Target, a bacterial ChrR-like cupin domain-containing protein: MLKTSRGPIEMEPFDLDTGWTELPGFPEGLLVKFLADDLDEEAKSGARTRLVKFTPGAFTTHPLVHDYWEEVVLLRGTLRLSTGAPQGADTALTYSCRPPGTSHGPFRSDEGCILLEFQYYLR

Starting binder, a 112-residue nanobody numbered sequentially rather than by an antibody scheme: EVQLVESGGGLVQAGGSLRLSCVASGISVESSSLAWYRQPPGNERDWVATIDKDVKHYADSVKGRFTVSRDNAKNTLYLQMNSLEPEDTATYYCWDPKNDIWGQGTLVTVSS

Predicted complex (target, then binder):
Amino acid sequence: MLKTSRGPIEMEPFDLDTGWTELPGFPEGLLVKFLADDLDEEAKSGARTRLVKFTPGAFTTHPLVHDYWEEVVLLRGTLRLSTGAPQGADTALTYSCRPPGTSHGPFRSDEGCILLEFQYYLR
Amino acid sequence: EVQLVESGGGLVQAGGSLRLSCVASGISVESSSLAWYRQPPGNERDWVATIDKDVKHYADSVKGRFTVSRDNAKNTLYLQMNSLEPEDTATYYCWDPKNDIWGQGTLVTVSS
Repeated sequence: MLKTSRGPIEMEPFDLDTGWTELPGFPEGLLVKFLADDLDEEAKSGARTRLVKFTPGAFTTHPLVHDYWEEVVLLRGTLRLSTGAPQGADTALTYSCRPPGTSHGPFRSDEGCILLEFQYYLR
Repeated sequence: EVQLVESGGGLVQAGGSLRLSCVASGISVESSSLAWYRQPPGNERDWVATIDKDVKHYADSVKGRFTVSRDNAKNTLYLQMNSLEPEDTATYYCWDPKNDIWGQGTLVTVSS
């Protein structure tokens, strides 16, 4: 179900400079901040909106797969696959949509980047 | 100056075991994120296992059969492969994603 059990959030300001914490389970340089955090992976319900930052030169080490839907917007910077055939974005403002079970990554960002991620279970 | 050298590959019958080694120089395996990948004949490289500090991750196809580990004194990454299947036949590579350095690979052939 959706995160509608809380009151609405309307035009809440945020910034891209502060409030970053390390993303657990990843190498140094992967950071996160949450805009809404109501995903329950154990219950297979809810939704989460978050920002992920790769500092310059940051990388992930292996592909990931989720049992939830994930939509990702590359808001700033560049991101590429770090293995296999070259794939990635040379510029920001790209969109990815991953149904459950979609393998993705590993990724690398030579200049750094910021992703906006929407993660959710459908009923 | 980062170098990774794999060894330990060979011919083994299905159900057998092998341990692969990846000796590192120019980096410390203790403080590095390192991975094993494999390239089956005629295919692209597939992820096998990752060790990041003390956290280990495995591809579903090898989970329960393969174990990644390190020996910090020998600056060596290991891949213990048990219950091998013909589908495990591949050239196995270790990878340092931080420096984007691959080893030259070691061939594992699993016969039925």

The site lay in the target's loops, around Phe59 to Pro63, Ser82, Thr83, Pro106 and Arg108. The binder's CDR3 gathered around Phe59, Thr61 and Arg108, while its CDR2 met His62. Its framework also took part, with Trp47 against the target's His62 and Pro63, and Tyr37 and Trp102 against Thr83. All structures and binding effects described here were predicted from computer-generated interfaces, not measured.

## Trial 1: CDR2 and CDR3

The predicted affinity conferred by D52E, P97R, K98R and D100E fell far below that of the starting design. No reliable bound structure emerged. The binder's Pro97 and Lys98 had lain against the target's Phe59 and hydrogen-bonded through their backbones to Arg108, whereas Asp52 and Asp100 had only grazed the target. Arginines so near Arg108 may have been repelled, though no substitution was tested alone.

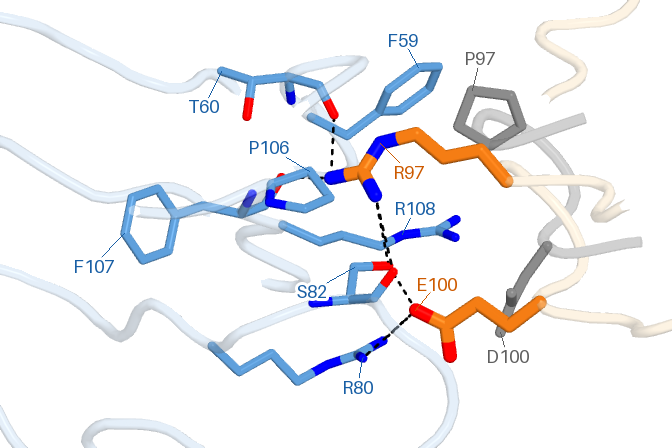
P97R and D100E near the target's Phe59, Arg80 and Arg108, with old side chains gray, new ones orange and target residues blue. In every panel, a dashed line is a polar contact in that particular model; a bond that most other predictions lack is treated as absent in the text.

## Trial 2: Position 54

For D54G, predicted target affinity was similar to that of the working design, meaning the best so far. Neither aspartate nor glycine at this CDR2 position kept a steady hold on the target, which probably explains why removing a charge mattered so little. Asp54 stayed.

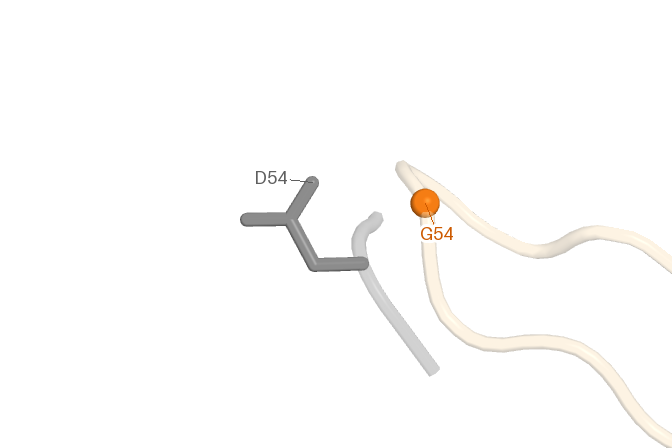
D54G, with no target residue close enough to be drawn.

## Trial 3: Position 57

Modelled binding after H57Y was essentially unchanged. The tyrosine rested against the target's His62, as the histidine had, and added a hydrogen bond to the backbone of Gly25. An extra hydrogen bond need not help, since its partners must give up bonds to water. His57 was kept.

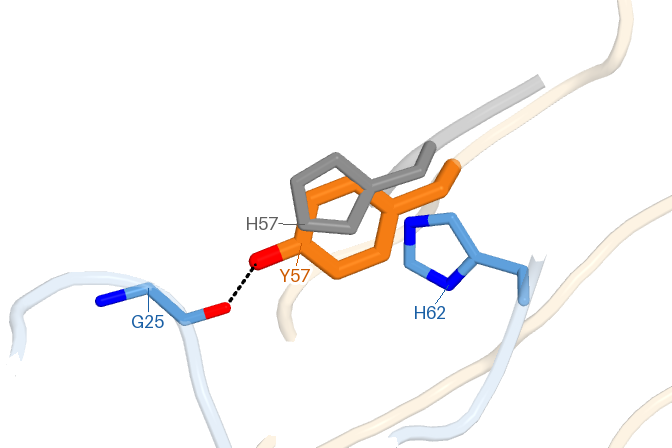
H57Y beside the target's Gly25 and His62.

## Trial 4: CDR2 and CDR3

Binding after T50S, P97A, K98D and D100Y was predicted to be far worse than that of the working design, and the variant could not be placed with confidence. The binder's Thr50 had touched the target's Thr61 and hydrogen-bonded to His62. Smaller side chains at 97 and 98 offered less carbon surface to Phe59, a possible cost that could not be separated from the other changes. None was retained.

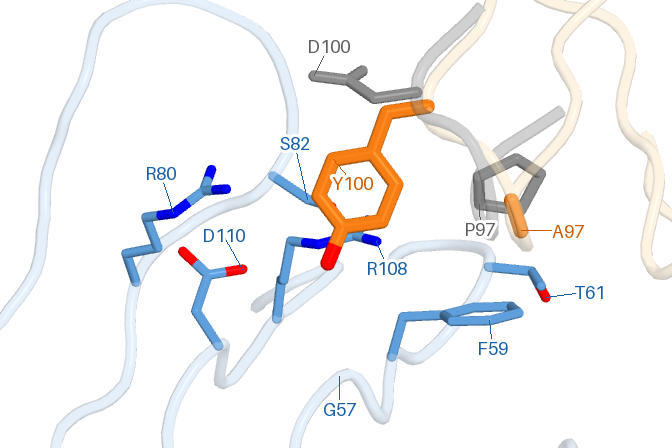
D100Y and P97A, overlaid on the earlier pose, near the target's Phe59, Thr61, Arg80 and Arg108.

## Trial 5: Positions 57 and 95

The computed affinity conferred by H57Q and W95A trailed the working design's by a wide margin. No dependable complex was obtained. The binder's His57 had leaned on the target's His62, and Trp95 in CDR3 had spanned Thr61, Ser82, Thr83 and Pro106. Losing either ring could have been costly, with alanine especially likely to leave a hollow. Both original residues remained.

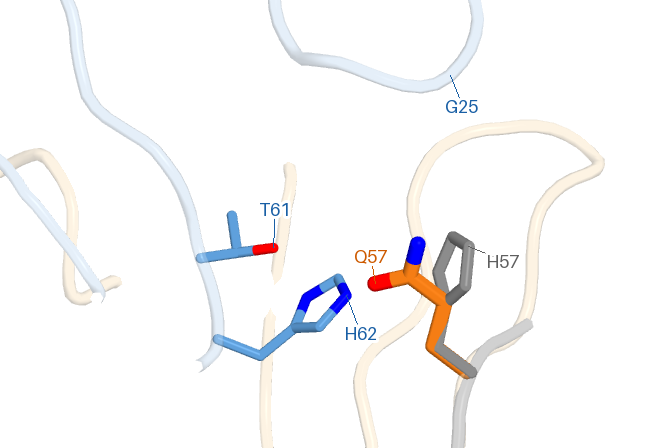
H57Q, overlaid on the earlier pose, near the target's Gly25, Thr61 and His62.

## Trial 6: CDR1 and CDR3

For S33D, A35R, P97I and D100E, predicted affinity was much lower than the working design's, and the binding mode was uncertain. In CDR1, Ser33 had adjoined the target's Phe59 and Ala35 had brushed Thr61. Charges are costly to bury against such uncharged surfaces, so Asp33 or Arg35 may have been responsible, although the CDR3 changes could not be excluded. The set was dropped.

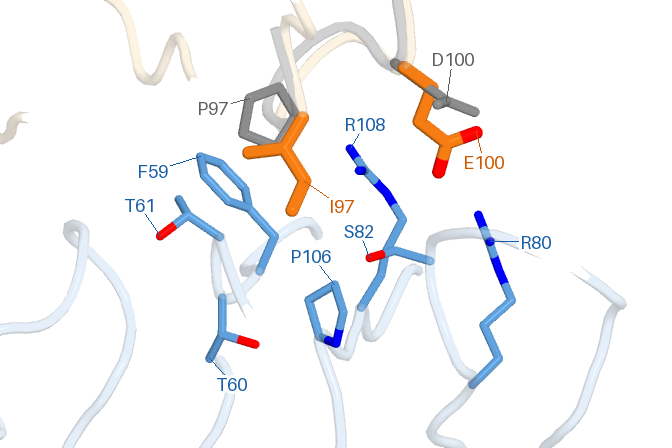
P97I and D100E, overlaid on the earlier pose, near the target's Phe59, Thr61, Arg80 and Arg108.

## Trial 7: Position 50

Modelled binding after T50A improved. Alanine gave up the threonine's hydrogen bond to the target's His62 and only skimmed that residue and Thr61. Nearby, however, the binder's Asp52 gained contact with the target's Pro27 and a hydrogen bond to Thr61. The smaller side chain may have let CDR2 settle differently, with the benefit arising at a neighbour. This variant became the working design.

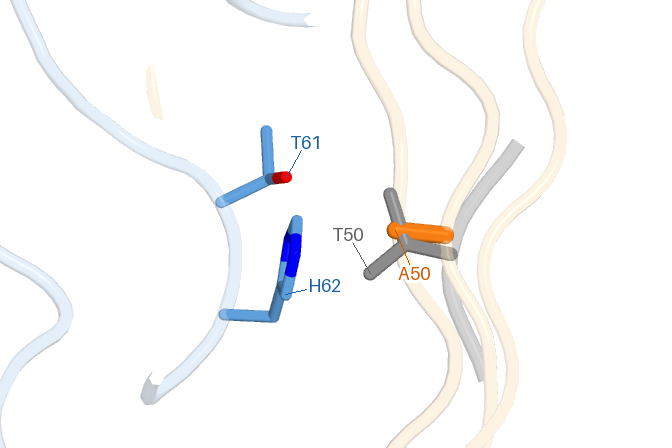
T50A beside the target's Thr61 and His62.

## Trial 8: Positions 33 and 97

Binding after S33F and P97I was predicted to be better than that of the working design. In that design, Ser33 had touched the target's Pro27 and Phe59, and Pro97 had touched Phe59. Both replacements kept these contacts and also reached Thr61, while the backbone bond from position 97 to Arg108 survived. Larger nonpolar side chains plausibly covered this hydrophobic patch more fully, though the credit could not be divided.

Elsewhere, the binder's His57 gained a hydrogen bond to His62, Tyr37 lost one to the Thr61 backbone, and Asp52 lost its recent contacts. Both substitutions were carried forward. P97I had also appeared in trial 6, a reminder that a group's result is no verdict on each member.

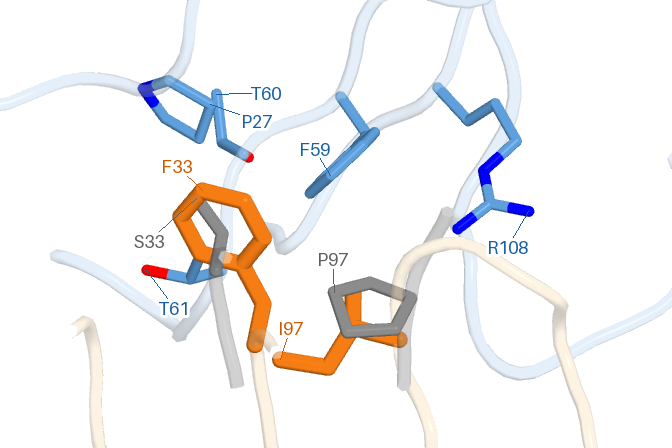
P97I and S33F near the target's Pro27, Phe59, Thr61 and Arg108.

## Trial 9: All three CDRs

The predicted affinity conferred by F33R, A50V, I97L and D100H lagged far behind the working design's. No trustworthy placement was found. Arg33 brought a charge where phenylalanine had covered the target's Pro27, Phe59 and Thr61, which may have been the trouble. Yet the variant also added bulk at 50, shifted the branch point at 97 and removed the acid at 100. It was set aside.

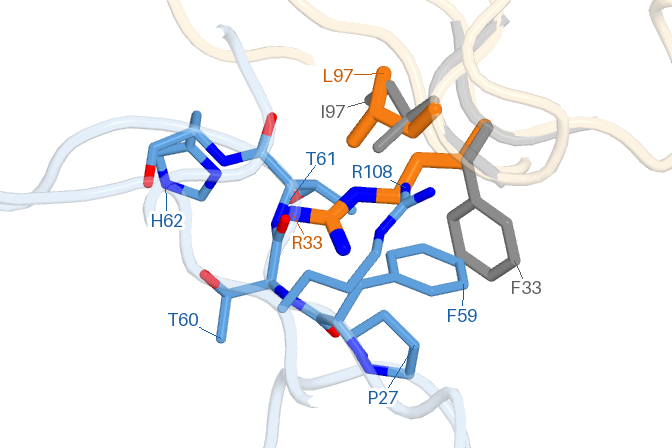
F33R and I97L, overlaid on the earlier pose, near the target's Pro27, Phe59, Thr61 and Arg108.

## Trial 10: CDR2 and position 95

For A50T, V55K, H57Y and W95F, predicted affinity was higher than the working design's. The restored Thr50 met the target's Thr61 and now hydrogen-bonded to its backbone. Position 55 had no lasting target contact before or after, and Tyr57 stayed against His62 without the histidine's hydrogen bond. Phe95 kept the contact with Ser82 but relinquished Thr83 and Pro106.

Meanwhile, the binder's framework Arg45 reached Thr83, and Asp100 formed a salt bridge with the target's Arg80 while lying against Arg108. The smaller ring at 95 may have let the binder reseat, bringing an acid to this basic patch, but no substitution was isolated. All were carried forward.

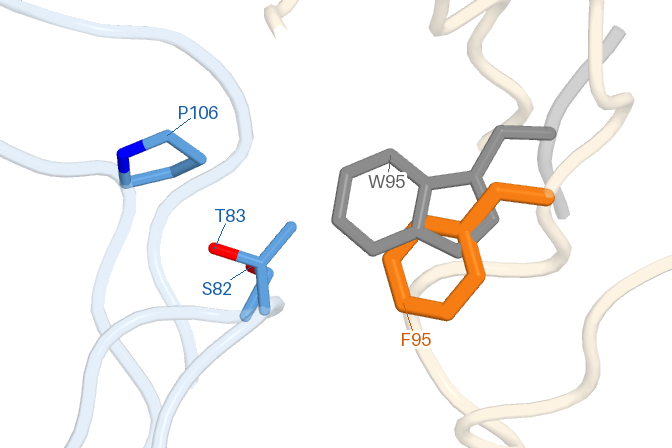
W95F near the target's Ser82, Thr83 and Pro106.

## Trial 11: Position 57

Modelled binding after Y57H was about the same as before. Histidine kept the contact with the target's His62 and regained a hydrogen bond to it. As in trial 3, either ring served, suggesting that H57Y had contributed little to the preceding gain. Tyr57 remained in the working design.

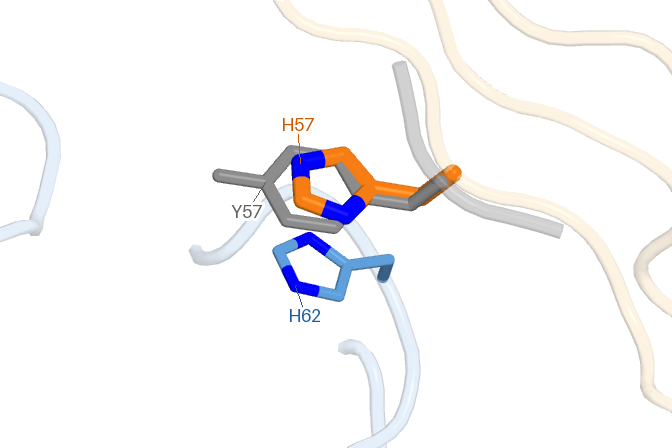
Y57H beside the target's His62.

## Trial 12: Position 98

Binding after K98W was predicted to be far worse than that of the working design. This substitution alone left the binder without a convincing position on the target. Lys98 had lain along the target's Phe59 while its backbone bonded to Arg108. A rigid, bulky indole perhaps could not fit where the slender lysine had, or it disturbed the loop that presented this bond. Lysine was retained.

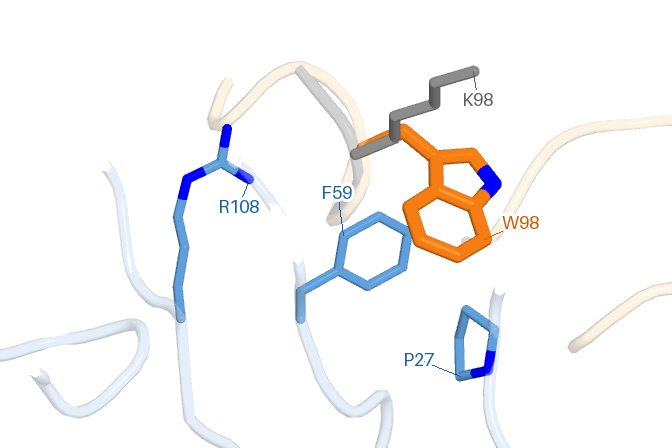
K98W, overlaid on the earlier pose, near the target's Pro27, Phe59 and Arg108.

## Trial 13: CDR2 and CDR3

The computed affinity conferred by T50V, I97L, K98V and D100Y fell well short of the working design's, and the complex was poorly defined. Val50 lacked the hydroxyl for bonding to the target's Thr61 backbone, Tyr100 could not form a salt bridge with Arg80, and both CDR3 residues facing Phe59 changed shape. Any of these might have contributed, and none was adopted.

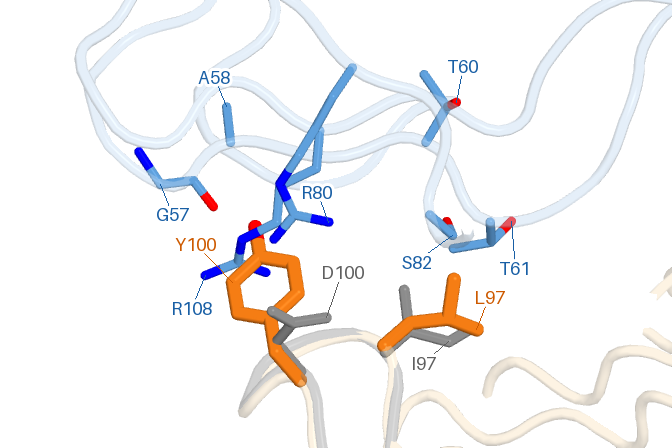
D100Y and I97L, overlaid on the earlier pose, near the target's Thr61, Arg80 and Arg108.

## Trial 14: All three CDRs

For F33K, D52E, K98P and D100N, predicted affinity was far lower than the working design's. No binding geometry could be trusted. Asp52 had only grazed the target's Thr61, so the other changes seemed likelier causes. Lys33 replaced a ring with a charge beside Phe59, Pro98 constrained the backbone that bonded to Arg108, and Asn100 removed the charge paired with Arg80. The working design stood.

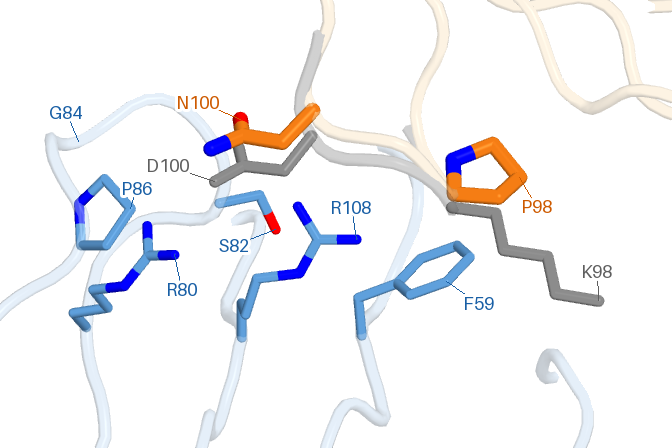
D100N and K98P near the target's Phe59, Arg80 and Arg108.

## Trial 15: Position 33

Modelled binding after F33Y showed no clear change. Tyrosine covered the target's Pro27, Phe59 and Thr61 just as phenylalanine had. The shared ring apparently did the work, and the added hydroxyl found no partner on the target. Phe33 was kept.

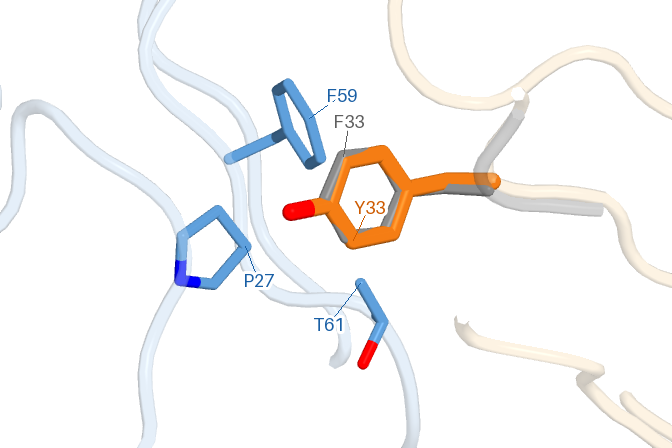
F33Y beside the target's Pro27, Phe59 and Thr61.

## Trial 16: Positions 50 and 57

Binding after T50K and Y57S was predicted to be much worse than that of the working design, with no credible bound arrangement. A long, charged lysine may have crowded the space where Thr50 had bonded to the target's Thr61, while serine removed the ring that had rested on His62. Their effects could not be separated, and neither was kept.

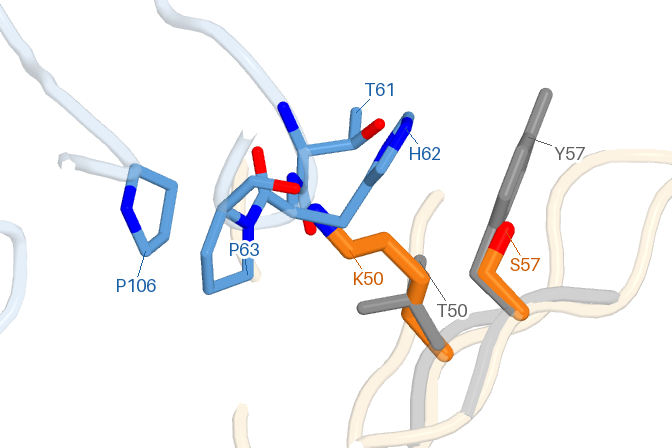
T50K and Y57S, overlaid on the earlier pose, near the target's Thr61, His62 and Pro63.

## What the predictions favored

The best design overall came from trial 10. It carried S33F, V55K, H57Y, W95F and P97I, had a confidently modelled interface, and was predicted to bind far better than the starting nanobody.

Final sequence: EVQLVESGGGLVQAGGSLRLSCVASGISVESSFLAWYRQPPGNERDWVATIDKDKKYYADSVKGRFTVSRDNAKNTLYLQMNSLEPEDTATYYCFDIKNDIWGQGTLVTVSS

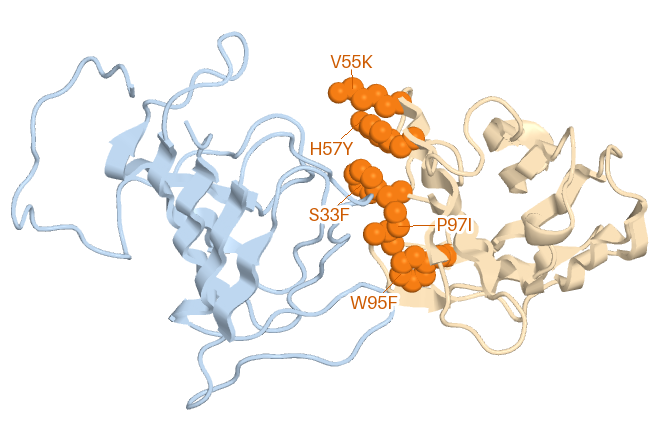
The final complex, with the target pale blue, the binder pale orange and side chains that differ from the start as orange spheres.

The predictions favored nonpolar cover for the target's Pro27, Phe59 and Thr61, supplied by Phe or Tyr at binder position 33 together with Ile97. They favored keeping Lys98, the backbone bonds from 97 and 98 to the target's Arg108, and Asp100 opposite Arg80. Position 50 suited a small residue, Ala or Thr depending on its surroundings, and either His or Tyr at 57 suited the target's His62. A ring at 95 met Ser82, while framework Trp47 covered His62 and Pro63, and Tyr37, Arg45 and Trp102 surrounded Thr83.

The clearest thing to avoid was tryptophan at 98. Charges at 33, 35 or 50, loss of the rings at 57 or 95, and replacement of Asp100 also accompanied large predicted losses, but only in combinations, so those cautions were less certain.